# Designing a minibinder against a Prevotella IPExxxVDY family protein

How does a small helical protein grip a surface where charged and greasy groups sit side by side? That was the problem posed by the target, an IPExxxVDY family protein from Prevotella. Its strands and loops mixed carboxylates and arginines with aromatic rings and isoleucines. Covering a nonpolar group is generally favorable, but stripping water from a neighboring charge is costly unless the binder supplies a partner.

Every structure and binding outcome described here was computed rather than measured.

Target sequence: MNWYQIKKYLYYTHDDFIRDIIALHLKEGTLTDIYNYICKTSLFSIEDRFHGFAEGIEDNICNEIITLFLDKRPIIRWYLNSTEQLEMDIDVRFVDSLDIHNKICDFFTGLSCLIDDNIFLLDDIIKEKPLVLMIFKPQTSPQIIEDTLSLQQAT

Starting binder, 73 residues: SREEQLLGYLGRRLAVALDDYRLQYGPDEEFEREFREIARDPEMRAELLELVLESSAREFAESVIAIVRRRAA

Each candidate carried one swap and was compared with the baseline, the best design up to that point.

1. L23E, in the binder's first helix, came out far behind in the prediction. The leucine had rested against the target's Pro74 and Phe94, whereas the glutamate version could not be placed reliably on the target. The likely cost was bringing a carboxylate to a nonpolar patch, and the swap was dropped.

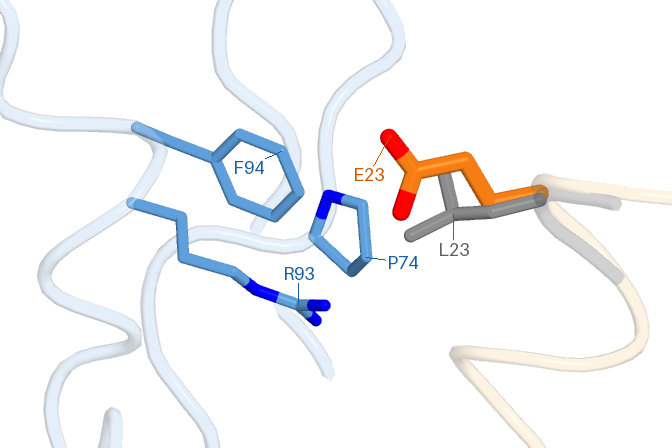
L23E laid onto the earlier pose, with the old side chain gray, the new one orange, and target Pro74, Arg93 and Phe94 blue. Each close-up shows one of several predicted models, with close polar atoms joined by dashes; the text goes by what most predictions agree on, which may be fewer bonds.

2. With V16F, also in helix 1, predicted affinity decreased. Valine had nestled among the target's Phe17, Ile18 and Arg77. Phenylalanine kept the first two but lost Arg77, and binder Ala57 came away from target Phe17. The ring was probably too bulky for this shared space, so valine stayed.

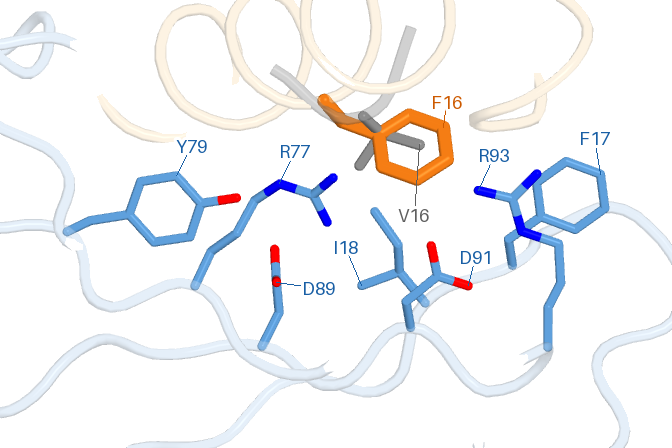
V16F among target Phe17, Ile18, Arg77 and their neighbors.

3. S56Y, in the loop before helix 4, made the candidate far less likely to bind, by the model. Serine had lain against the target's Asp15 and Asp16, and with tyrosine no trustworthy complex emerged. This close approach between two loops may have left no room for a ring. Serine was retained.

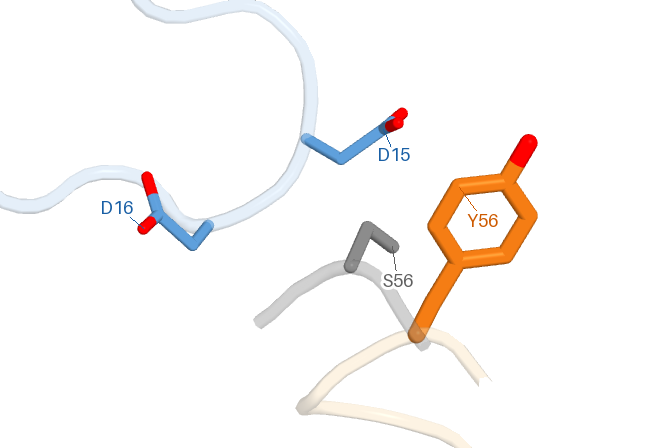
S56Y beside target Asp15 and Asp16.

4. D20E, in helix 1, came out ahead in the prediction. Aspartate had formed a salt bridge with target Arg93. Glutamate kept it and also leaned on target Phe17, despite approaching the like charge of target Asp91. Elsewhere, binder Gly8 gained a backbone hydrogen bond with target Asn60, and binder Arg36 met target Phe53. The extra methylene plausibly let one side chain both pair a charge and cover a ring. This candidate became the baseline.

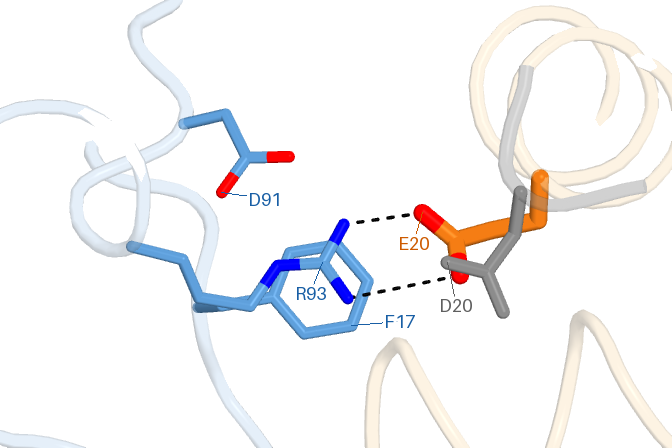
D20E with target Phe17, Asp91 and Arg93.

5. L7Q, early in helix 1, was predicted to be neutral. Leucine had touched the target's Asn60 and Ile61, while glutamine found no lasting partner. The bond from binder Gly8 to target Asn60 also went, as did a contact between binder Phe35 and target Phe53. These interactions apparently contributed little, and the baseline stood.

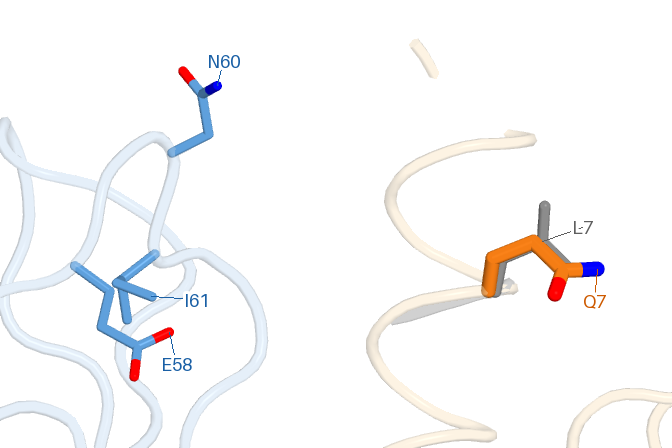
L7Q near target Glu58, Asn60 and Ile61.

6. R12W, midway along helix 1, was far inferior by the score. In this baseline the arginine lay against target Tyr79, but with tryptophan the binder's position became uncertain. A rigid indole seemed a poor substitute for a flexible cation in an area bordered by target acids, and it was not kept.

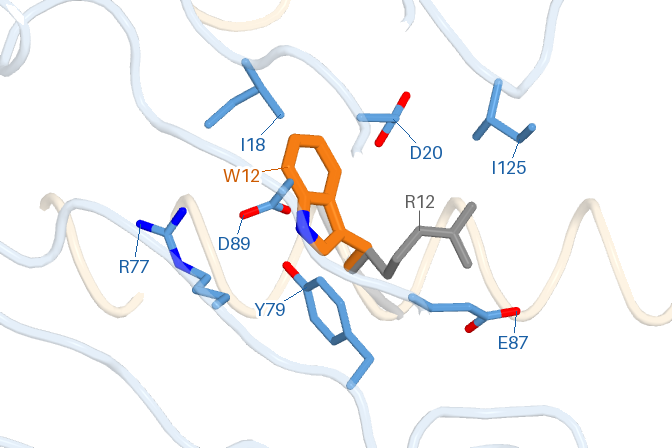
R12W overlaid on the earlier pose, with target residues including Tyr79, Glu87 and Ile125.

7. Predicted affinity decreased sharply with Y9I, in helix 1. Tyrosine had packed against target Ile126, and isoleucine touched both that residue and Ile125. New contacts joined binder Arg13 to target Asp124 and binder Asp19 to target Phe50. However, binder Leu6 lost target Ile126, and binder Gly8 and Arg36 lost their partners too. The shorter, branched side chain may have reseated the helix unfavorably. Tyrosine stayed.

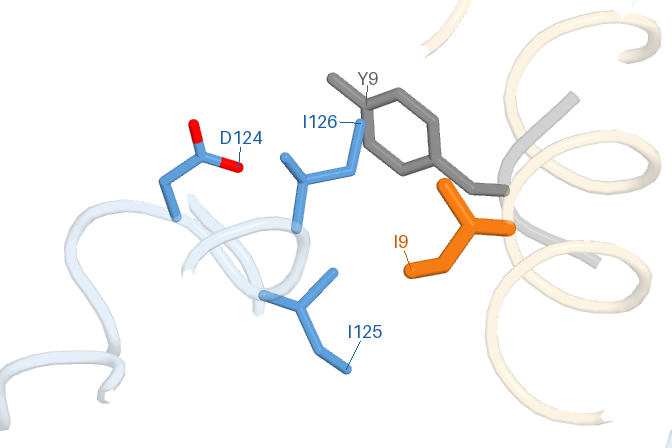
Y9I against target Asp124, Ile125 and Ile126.

8. R12V was predicted to be strongly deleterious. Where arginine had rested on target Tyr79, valine left the binder without a dependable placement. Valine is short, uncharged and less comfortable in a helix, and any of these could have mattered. The baseline still carried only D20E.

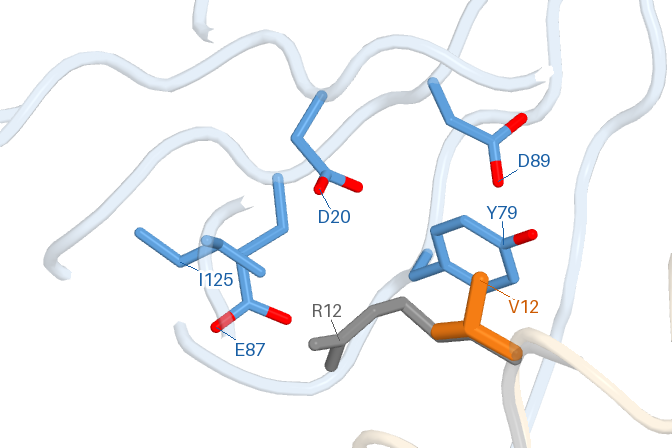
R12V superimposed on the earlier pose, near target Asp20, Tyr79 and Glu87.

9. With E4R, near the start of helix 1, predicted affinity increased. Glutamate had touched target Asn60, whereas arginine made no persistent contact, so direct contacts did not explain the gain. One possibility was that reversing the charge suited an acidic target at longer range. The baseline became E4R+D20E.

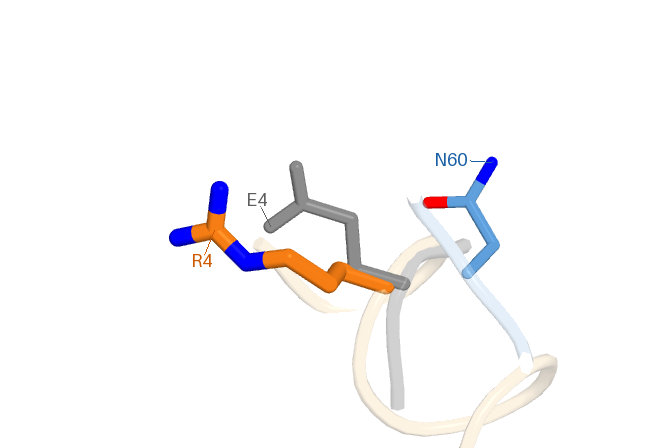
E4R and target Asn60.

10. Y9M came out far behind the new baseline in the prediction. Here tyrosine hydrogen-bonded to target Asp124 and lay along Asp124, Ile125 and Ile126, of which methionine reached only the last. Binder Leu23 gained target Pro74, but binder Ser56 and Arg58 lost contacts with target Asp15. Together with Y9I, this suggested that a merely hydrophobic side chain could not replace the ring and its hydroxyl. The swap was discarded.

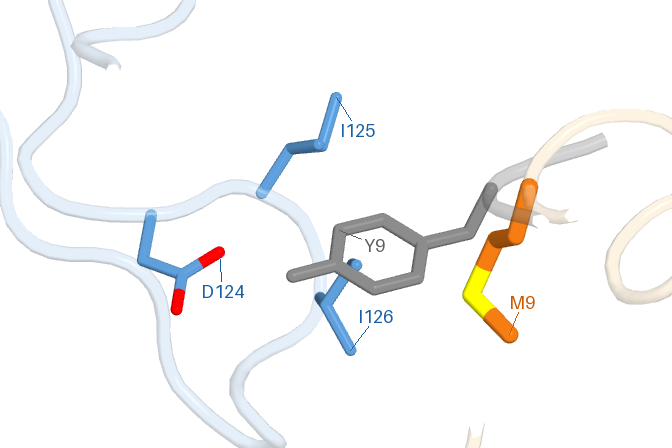
Y9M alongside target Asp124, Ile125 and Ile126.

11. F35L, in helix 2, left predicted affinity about the same. Phenylalanine had no stable target contact in this baseline. Leucine reached target Phe53, while the salt bridge from binder Arg13 to target Asp16 disappeared. Gain and loss may have cancelled, and the swap was not carried forward.

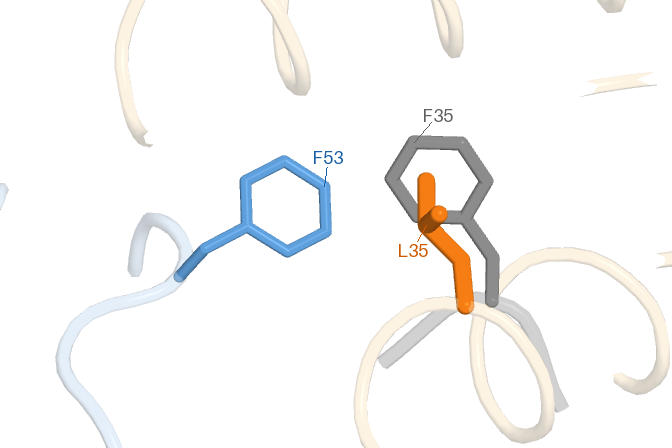
F35L next to target Phe53.

12. D19E, in helix 1, was much less likely to bind, by the model. Aspartate had formed salt bridges with the target's Arg49 and Arg77 and touched its Pro74, and glutamate held none of these. Binder Val16 also lost target Arg77, and binder Arg58 loosened from target Asp15, although binder Leu23 gained target Pro74. The lengthening that had helped at binder position 20 apparently spoiled a precise fit next door. Aspartate remained.

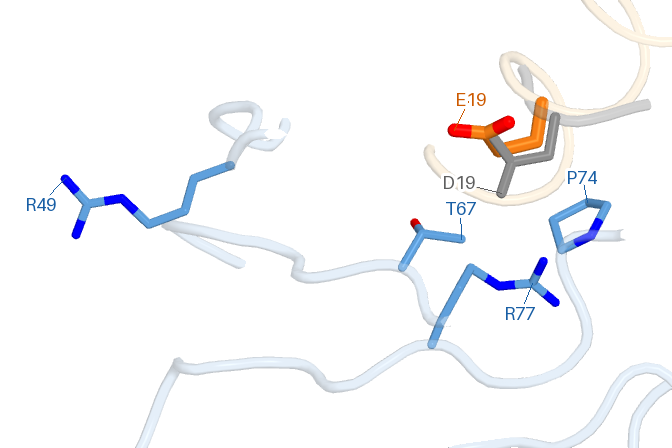
D19E with target Arg49, Thr67, Pro74 and Arg77.

13. R12W, now tried on E4R+D20E, was again far inferior by the score. In this baseline arginine had a salt bridge to target Glu87, plus packing and a backbone hydrogen bond with target Tyr79. Tryptophan preserved the Tyr79 contacts and touched the target's Glu87 and Ile125, but could not pair the charge. Binder Asp19 also lost its bridge to target Arg49, and binder Arg58 lost contacts with target Asp15. Added surface seemingly could not repay those losses, and arginine was kept.

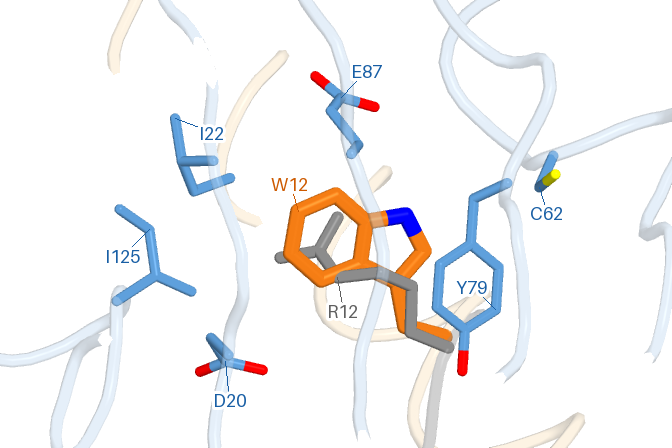
R12W amid target Tyr79, Glu87, Ile125 and nearby residues.

14. L7E came out about level in the prediction. Leucine had no consistent target contact in this baseline, and glutamate sat near the like charge of target Glu64. Meanwhile, binder Glu59 was no longer close to target Asp15. As with L7Q, the position looked peripheral and tolerant, and the baseline was unchanged.

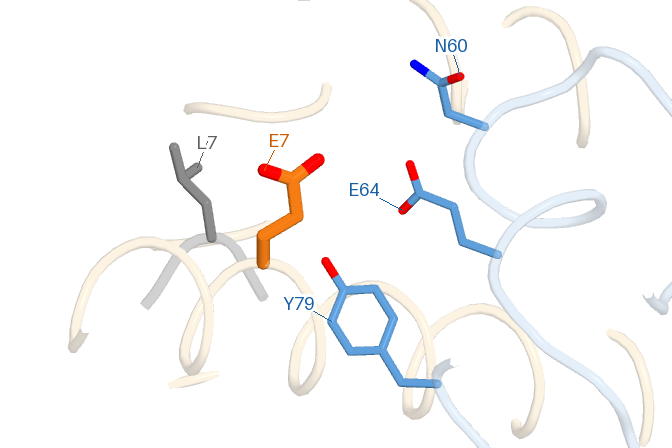
L7E near target Asn60, Glu64 and Tyr79.

15. L23F was predicted to be deleterious. Leucine only grazed the target's Pro74 and Phe94 in this baseline, while phenylalanine settled against Phe94 alone. The contacts offered no clear reason for the decline. It was milder than with glutamate, consistent with a preference for a nonpolar group of moderate size. Leucine stayed.

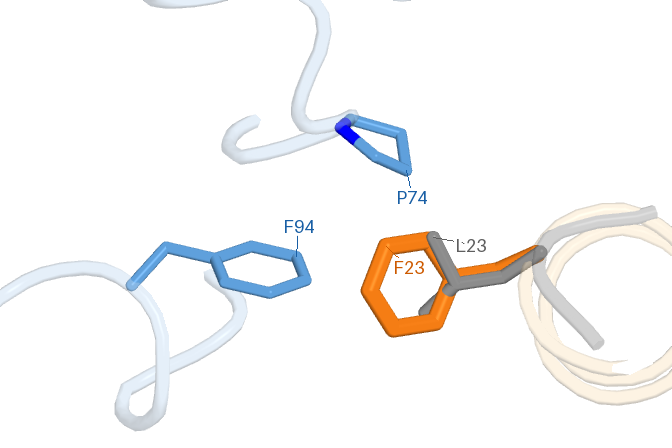
L23F facing target Pro74 and Phe94.

16. When R12V was repeated on E4R+D20E, predicted affinity again decreased steeply. Arginine had engaged both Tyr79 and Glu87 of the target, and valine once more gave no convincing bound arrangement. Since a larger and a smaller uncharged residue both fared badly, the position probably needed arginine's combination of reach and charge. The baseline held.

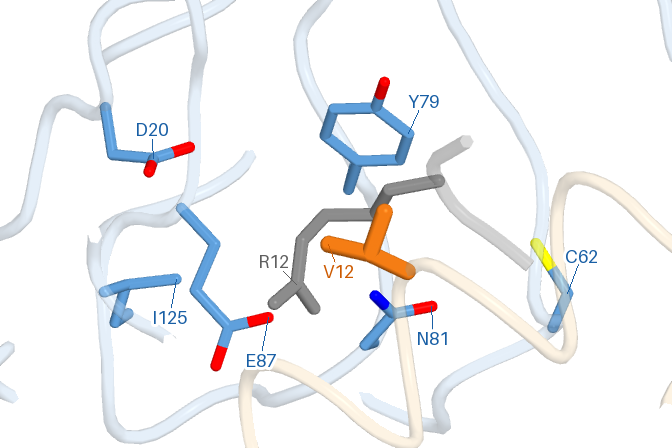
R12V with target residues including Tyr79, Asn81 and Glu87.

17. R13Y, in helix 1, came out far behind in the prediction. Arginine's salt bridge with target Asp16 gave way to tyrosine packing against target Ile18, and binder Ser56 lost touch with Asp16 as well. The charge pair likely helped hold this acidic target loop against the binder. The swap was set aside.

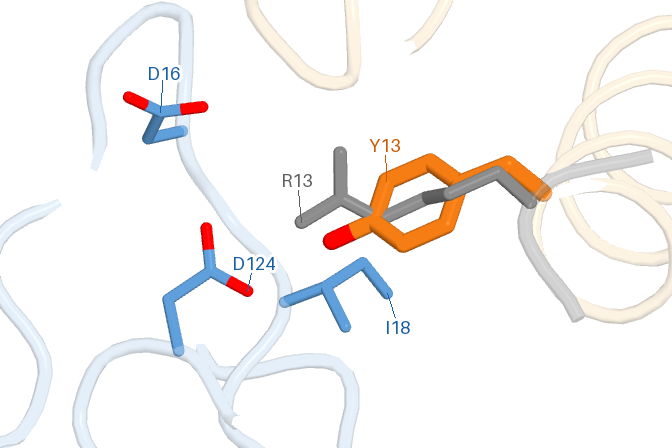
R13Y among target Asp16, Ile18 and Asp124.

18. A57P, at the start of helix 4, was inferior by the score. Alanine's backbone had hydrogen-bonded to the target's Asp15 and Asp16. Proline kept the packing against target Phe17 and Ile18 and touched Asp16, but lost those bonds, presumably in part because it has no amide hydrogen. Binder Arg13 and Ser56 also let go of target Asp16. Alanine was retained.

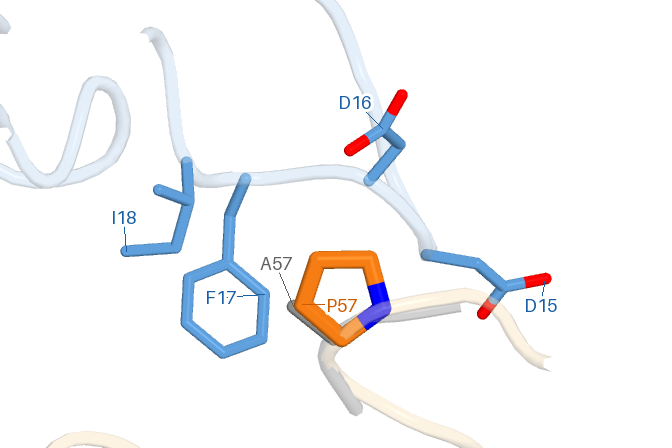
A57P against target Asp15, Asp16, Phe17 and Ile18.

19. E20N was predicted to be strongly deleterious. Asparagine still touched target Phe17 and avoided the repulsion from target Asp91, but the salt bridge to target Arg93 became a hydrogen bond. Binder Leu23 gained packing with the target's Pro74 and Phe94, and binder Arg40 bonded to the backbone of target Gly52, without making up the difference. The negative charge shared by aspartate and glutamate therefore appeared important, and glutamate stayed.

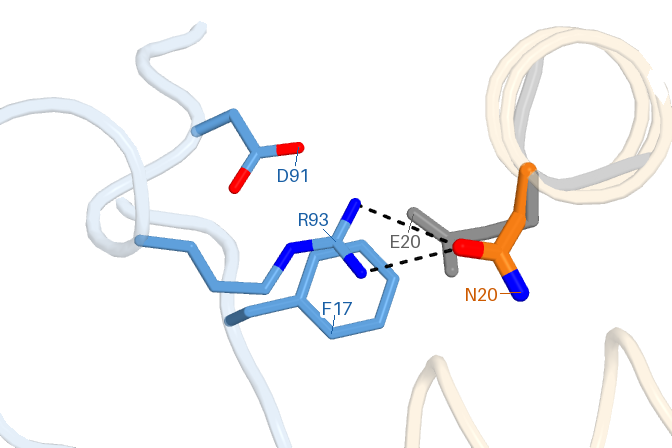
E20N beside target Phe17, Asp91 and Arg93.

The best design overall was E4R+D20E, which came out far ahead of the starting binder in the prediction and had a confidently modelled interface.

Final sequence: SRERQLLGYLGRRLAVALDEYRLQYGPDEEFEREFREIARDPEMRAELLELVLESSAREFAESVIAIVRRRAA

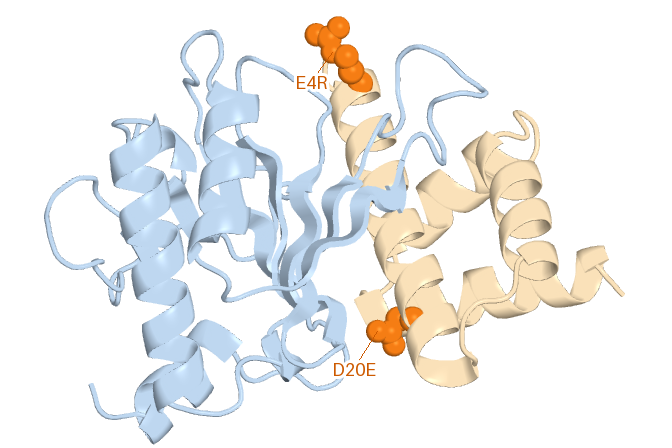
The whole final complex, with the target pale blue, the binder pale orange, and the side chains changed by E4R+D20E as orange spheres.

What, then, did this target want? The predictions favored a first helix that answered its charges with side chains of suitable length. Binder Arg12 and Arg13 met target Glu87 and Asp16, respectively. The binder's short Asp19 paired with target Arg49 and Arg77, and its longer Glu20 reached target Arg93 while covering Phe17. Arginine was also preferred to glutamate at binder position 4, though it had no direct partner.

Around those charges, the predictions favored binder Tyr9 along the target loop from Asp124 to Ile126, a compact Val16 against target Phe17 and Ile18, and Leu23 near target Pro74 and Phe94. At the target's Asp15 and Asp16, they favored the binder's small Ser56 and the free backbone amide of its Ala57. Binder positions 7 and 35 tolerated the swaps tried.

The changes to avoid, by the model, were neutralizing a paired charge, lengthening the binder's Asp19, removing the ring of its Tyr9, and introducing an acid at position 23, a proline at 57, or an aromatic ring at 16, 23 or 56. Several such candidates gained new contacts and still came out behind in the prediction.